# A minibinder for a Mucoromycota family 24 glycoside hydrolase

The binder covered a surface of mixed character on its target, a Glycoside Hydrolase Family 24 protein from Mucoromycota: acidic side chains, hydrophobic patches and a loop with exposed backbone. All structures and binding outcomes were computed, and none was measured.

The target sequence was: MRRAQHVNNEGLALIERFEGFRPNFYKDPVGIKTIGYGHACHVNDCSNIRPPISHAEGEALLKKDLARFEKCVESLTRTKLNTNQFSALCSFTLNLGCGAYQESTLRRKLNAGDTKGASLEFRKWVYGGGKILPGLVRRRKAERDLFCKSGGC

The 70-residue binder began as: SLIEEIKEYAKKRKELLKKMKKVKKKRKEAGEDDNDNPFASGDPTLHRQYSRASMLFQALMKKLEKELKQ

Each mutant was compared with the parent sequence, the best design up to that point. Substituted residues were always the binder's, and their contact partners the target's.

1. Arg27His/Arg48Lys replaced one arginine lying against Tyr127 and another salt-bridged to Glu19. Predicted binding stayed level, and the parent sequence was retained. His27 made no lasting contact, but Lys48 kept the bridge, suggesting that either positive side chain could serve here.

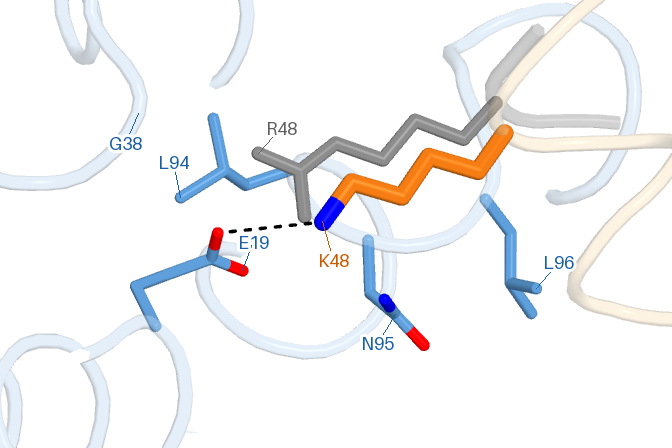
Arg48Lys is shown with the old side chain gray, the new one orange and target residues, including Glu19 and Asn95, blue. Each close-up shows one of several predicted models, with close polar atoms joined by dashes; the text goes by what most predictions agree on, which may be fewer bonds.

2. Asn37Asp/Arg52Met altered an asparagine hydrogen-bonded to Glu103 and an arginine that engaged Asp28 and the Gly38 backbone. The pair seemed to hurt predicted binding severely. No reliable pose emerged; losing a salt bridge and placing an acid beside Glu103 were both plausible causes.

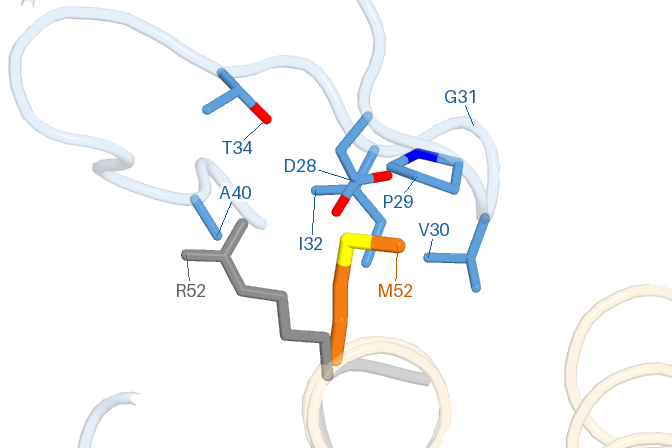
Arg52Met is overlaid on the earlier pose, near target Asp28 and Thr34.

3. Tyr9Lys/Leu56Gln changed a tyrosine grazing Val30, Gly31 and Ile32, and a leucine resting on Ile32 and His42. It produced far looser predicted binding than the parent sequence. The binder could not be placed with confidence, perhaps because polar replacements suited this largely hydrophobic patch poorly.

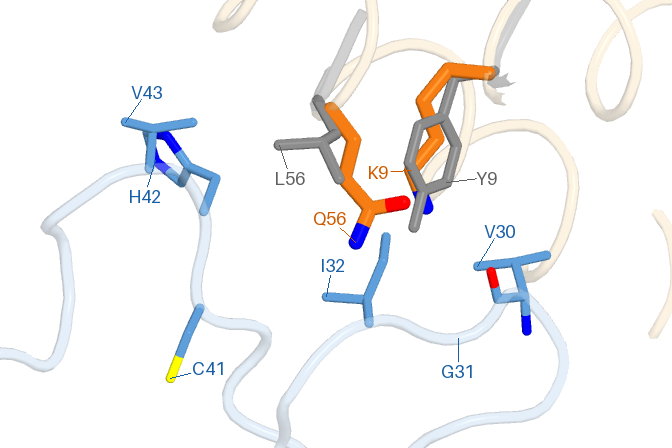
Tyr9Lys/Leu56Gln is overlaid on the earlier pose, beside target Val30, Ile32 and His42.

4. Met20Leu/Thr45Val replaced a methionine without steady target contact and a threonine brushing Tyr127, Gly128 and Leu136. This mutant was predicted to bind more avidly and became the parent sequence. Neither new residue made substantial contact, although binder Tyr9 engaged target residues 30 to 32 while some other contacts disappeared. The gain could not be assigned to either substitution.

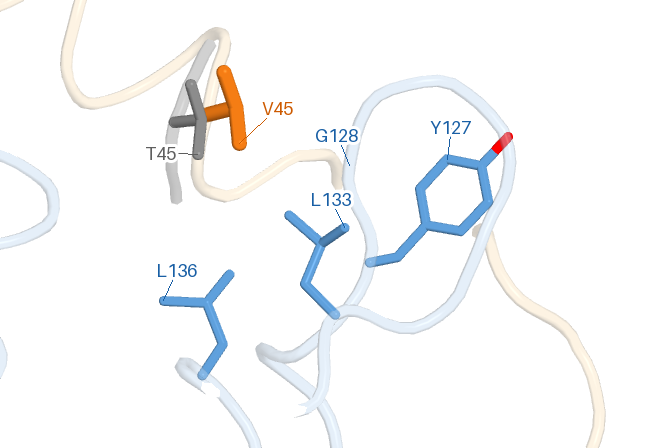
Thr45Val is shown beside target Tyr127, Gly128, Leu133 and Leu136.

5. Ala53Ser/Leu60Tyr changed two second-helix residues, the alanine lightly touching Val30 and Ile32, the leucine Val43. Predicted binding dropped. Tyr60 settled against Val43, but binder Tyr9 lost its hold on Val30 and Gly31, which may have outweighed that gain.

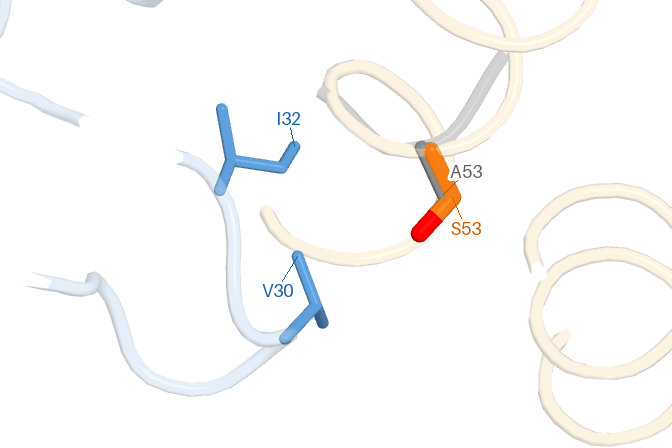
Ala53Ser is shown near target Val30 and Ile32.

6. Pro44Ala/Gln49Met replaced a proline nestled among Leu96, Trp125, Val126, Tyr127 and Leu136, and a glutamine against Val30. The pair seemed to help modelled binding and was carried forward. Ala44 formed a backbone-to-backbone hydrogen bond with Tyr127, while Met49 covered Pro29 and Val30. Either could have helped: alanine has the amide hydrogen that proline lacks, and methionine suits nonpolar neighbours.

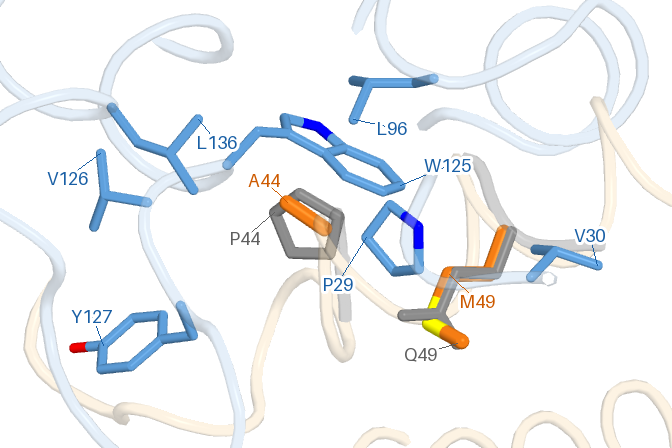
Pro44Ala/Gln49Met is shown with target Pro29, Val30, Leu96 and Tyr127.

7. Tyr9Phe/Phe39Leu removed a hydroxyl from the residue hydrogen-bonded to the Gly31 backbone and shrank a loop residue that by then lacked steady contact. Computed binding was equivalent, so the parent sequence stayed. Phe9 still lay against Val30 and Ile32, suggesting that the lost hydrogen bond was dispensable.

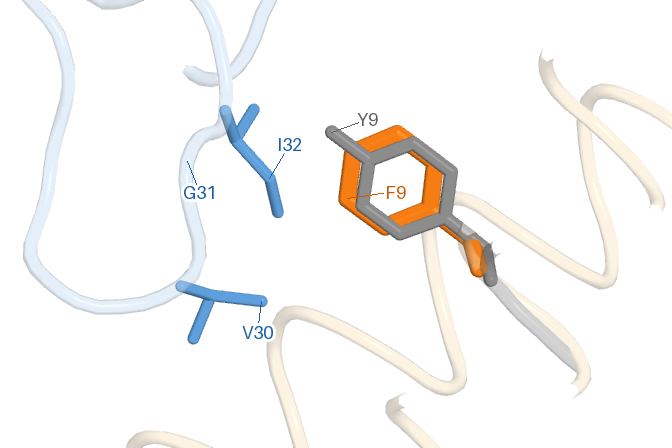
Tyr9Phe is shown beside target Val30, Gly31 and Ile32.

8. Ala44Phe/Arg48Lys enlarged the alanine bonded to Tyr127 and exchanged the arginine paired with Glu19. The mutant was expected to bind far less avidly. Phe44 kept the backbone bond and reached Asn95, Leu96 and Leu136, but the binder shifted, and Lys48 bonded to the Leu94 backbone instead of Glu19. Since lysine had been tolerated in the first mutant, the bulky ring was the likelier cause.

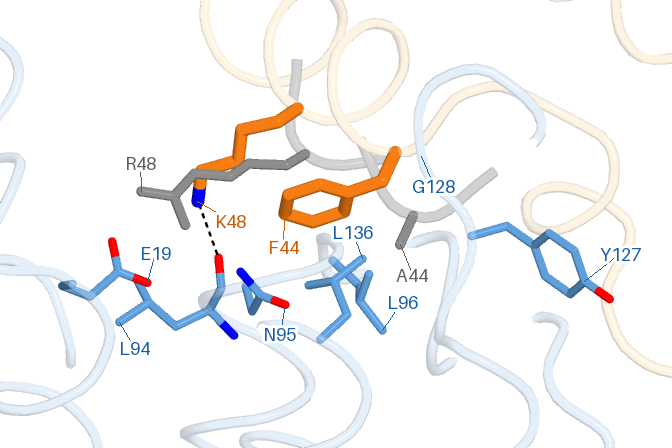
Ala44Phe/Arg48Lys is shown among target Glu19, Leu94, Leu96 and Tyr127.

9. Gly42Trp/Asp43Thr altered a loop glycine skimming Tyr127 and an aspartate that touched Gly128 and hydrogen-bonded to the Gly129 backbone. Predicted binding dropped sharply. Both replacements only grazed Tyr127, and binder Ser41 let go of Lys124. The loop may have needed glycine's flexibility, aspartate's hydrogen bond, or both.

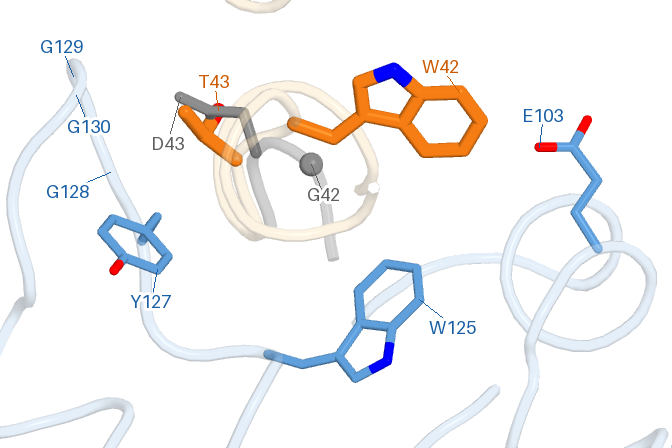
Gly42Trp/Asp43Thr is shown along target Tyr127, Gly128 and Gly129.

10. Phe39Leu/His47Ala replaced the unengaged loop phenylalanine and a histidine lying against Ala100 and Trp125. The pair seemed to help predicted binding and entered the parent sequence. Leu39 met Gly99 and Glu103, Ala47 met Leu96, and binder Asn35 and Asn37 regained hydrogen bonds around Glu103. Phe39Leu had brought no gain alongside Tyr9Phe, so the smaller residue at 47 may have let the loop settle, though it was never tested alone.

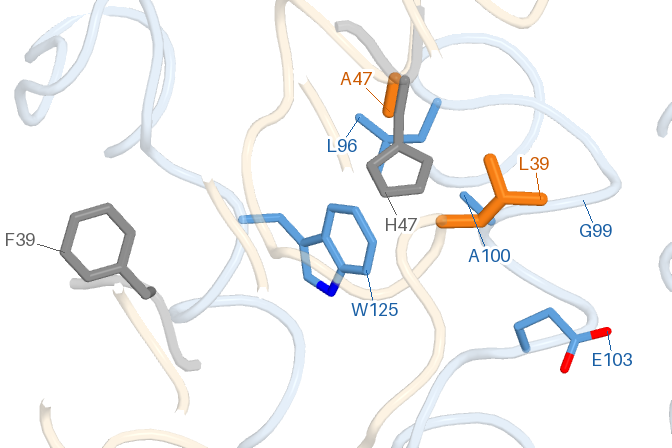
Phe39Leu/His47Ala is shown with target Leu96, Gly99, Glu103 and Trp125.

11. Asp34Glu/Phe57Tyr made conservative changes at two positions without steady target contact. It produced looser predicted binding. Neither replacement engaged the target, and binder Asn35 lost its hydrogen bond to Thr105; the contacts offered little further explanation.

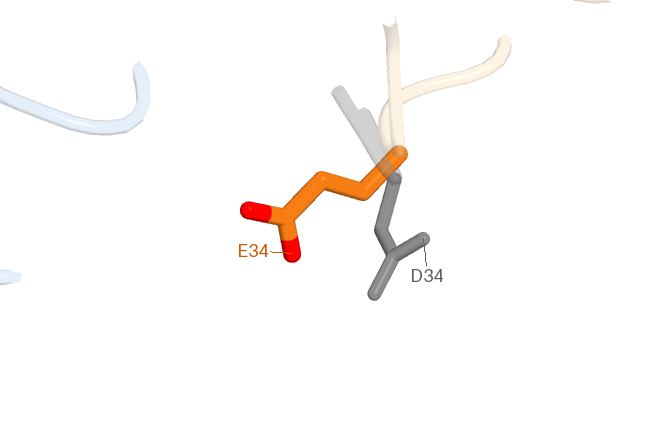
Asp34Glu is shown with no target residue close enough to draw.

12. Asn35Arg/Val45His replaced the asparagine bonded to Thr105 and the Glu103 backbone, and a valine that touched Gly128 and shared a backbone hydrogen bond with Tyr127. This mutant was predicted to bind less avidly. Arg35 merely brushed Lys124, while His45 lay against Gly128 and Leu133. Both positions had lost their hydrogen bonds, probably accounting for the decline.

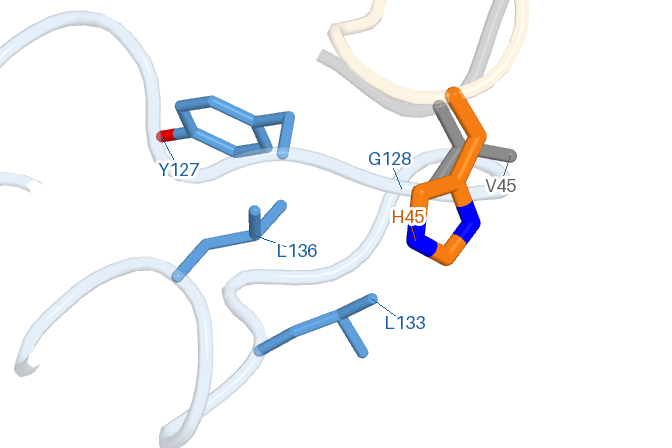
Val45His is shown beside target Tyr127, Gly128 and Leu133.

13. Leu39Ser/Gly42Phe changed the leucine against Gly99 and Glu103, and the glycine skirting target residues 124 to 127. Predicted binding fell steeply, and no dependable pose was found. Both mutants with an aromatic residue at 42 had thus fared badly, hinting at a need for glycine, although losing leucine's packing could also have mattered.

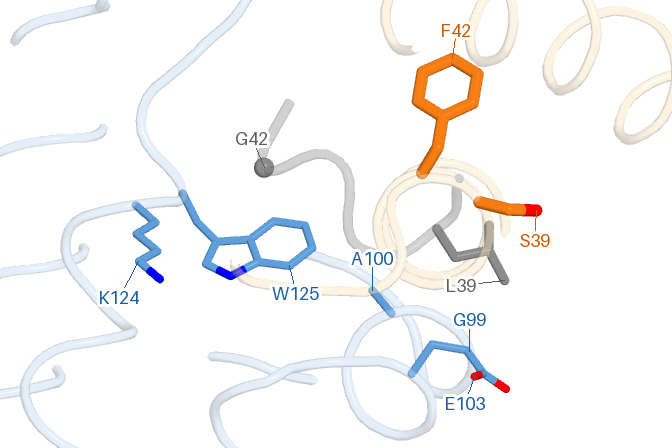
Leu39Ser/Gly42Phe is overlaid on the earlier pose, near target Gly99, Glu103 and Trp125.

14. Ile3Lys/Gln58Asn altered an isoleucine outside the interface and a glutamine just reaching Arg68. The pair seemed neutral for predicted binding and was not kept. Neither new residue held a contact, consistent with peripheral roles.

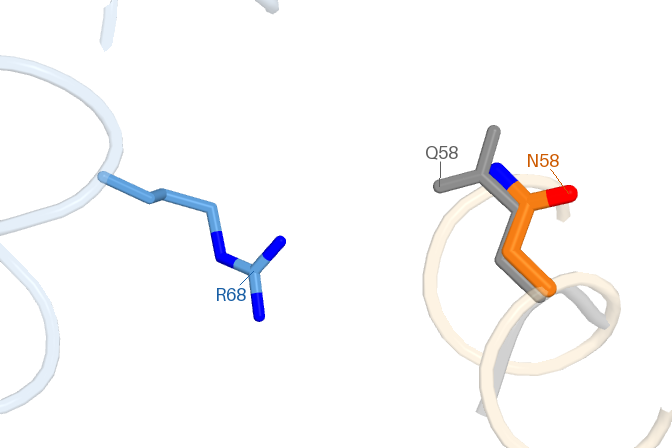
Gln58Asn is shown near target Arg68.

15. Ile6Val/Leu16Ile exchanged two first-helix residues lacking steady target contact. Modelled binding was equivalent, leaving the parent sequence unchanged. Ile16 grazed Val30 and binder Leu39 slipped off Glu103, apparently with little net effect.

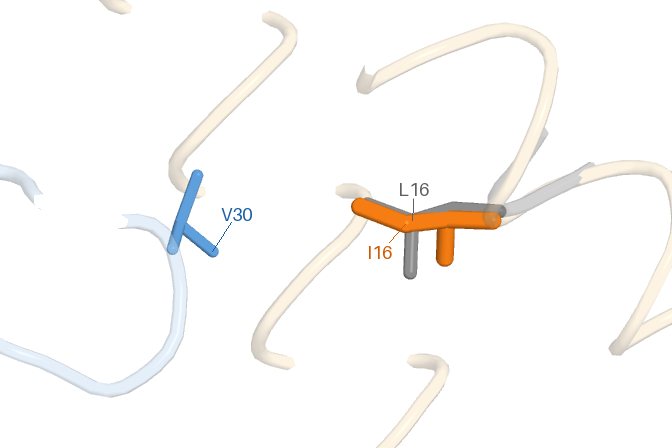
Leu16Ile is shown near target Val30.

16. Ala40Gly/Leu60Thr trimmed an alanine resting on Glu103 and a leucine resting on Val43. The mutant was expected to bind less avidly. Thr60 still met Val43, but Gly40 made only glancing contact, and binder Tyr9 and Asn35 lost Ile32 and Thr105, respectively. A floppier loop or a less hydrophobic residue at 60 could have been responsible.

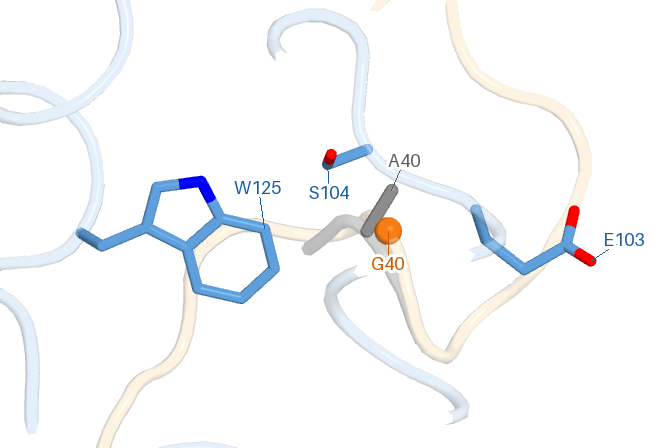
Ala40Gly is shown beside target Glu103, Ser104 and Trp125.

The best design overall was the tenth mutant, carrying Met20Leu/Phe39Leu/Pro44Ala/Thr45Val/His47Ala/Gln49Met. It was predicted to bind far better than the starting design, with a confidently modelled interface.

Its sequence was: SLIEEIKEYAKKRKELLKKLKKVKKKRKEAGEDDNDNPLASGDAVLARMYSRASMLFQALMKKLEKELKQ

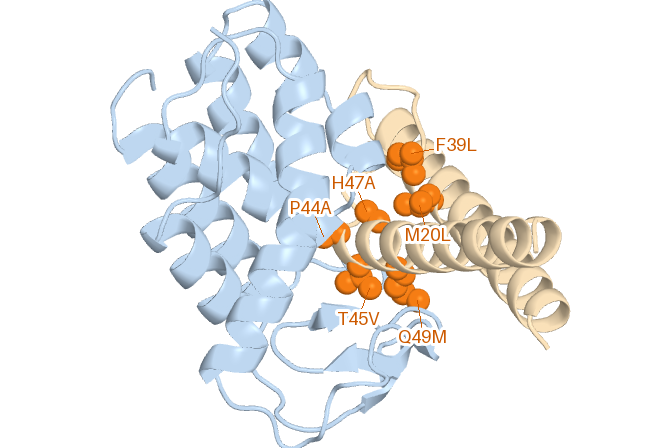
The final complex is shown with the target pale blue, the binder pale orange and side chains differing from the start as orange spheres.

The predictions favored an interface carried by the binder's second helix and the loop before it. Positive side chains at 48 and 52 paired with target Glu19 and Asp28. Hydrophobic ones at 49, 56 and 60, with an aromatic ring at 9, covered target Pro29, Val30, Ile32, His42 and Val43. Compact residues suited 44, 45 and 47, the first two bonding to the target's Tyr127 backbone, while binder Asn35, Asn37, Leu39 and Ala40 gathered around target Glu103.

Because substitutions came in pairs, the warnings remained inferences. The predictions favored avoiding aromatic bulk at binder positions 42 and 44, polar replacements on the hydrophobic patches, loss of the charge at 52, and changes that broke the loop's hydrogen bonds to the target.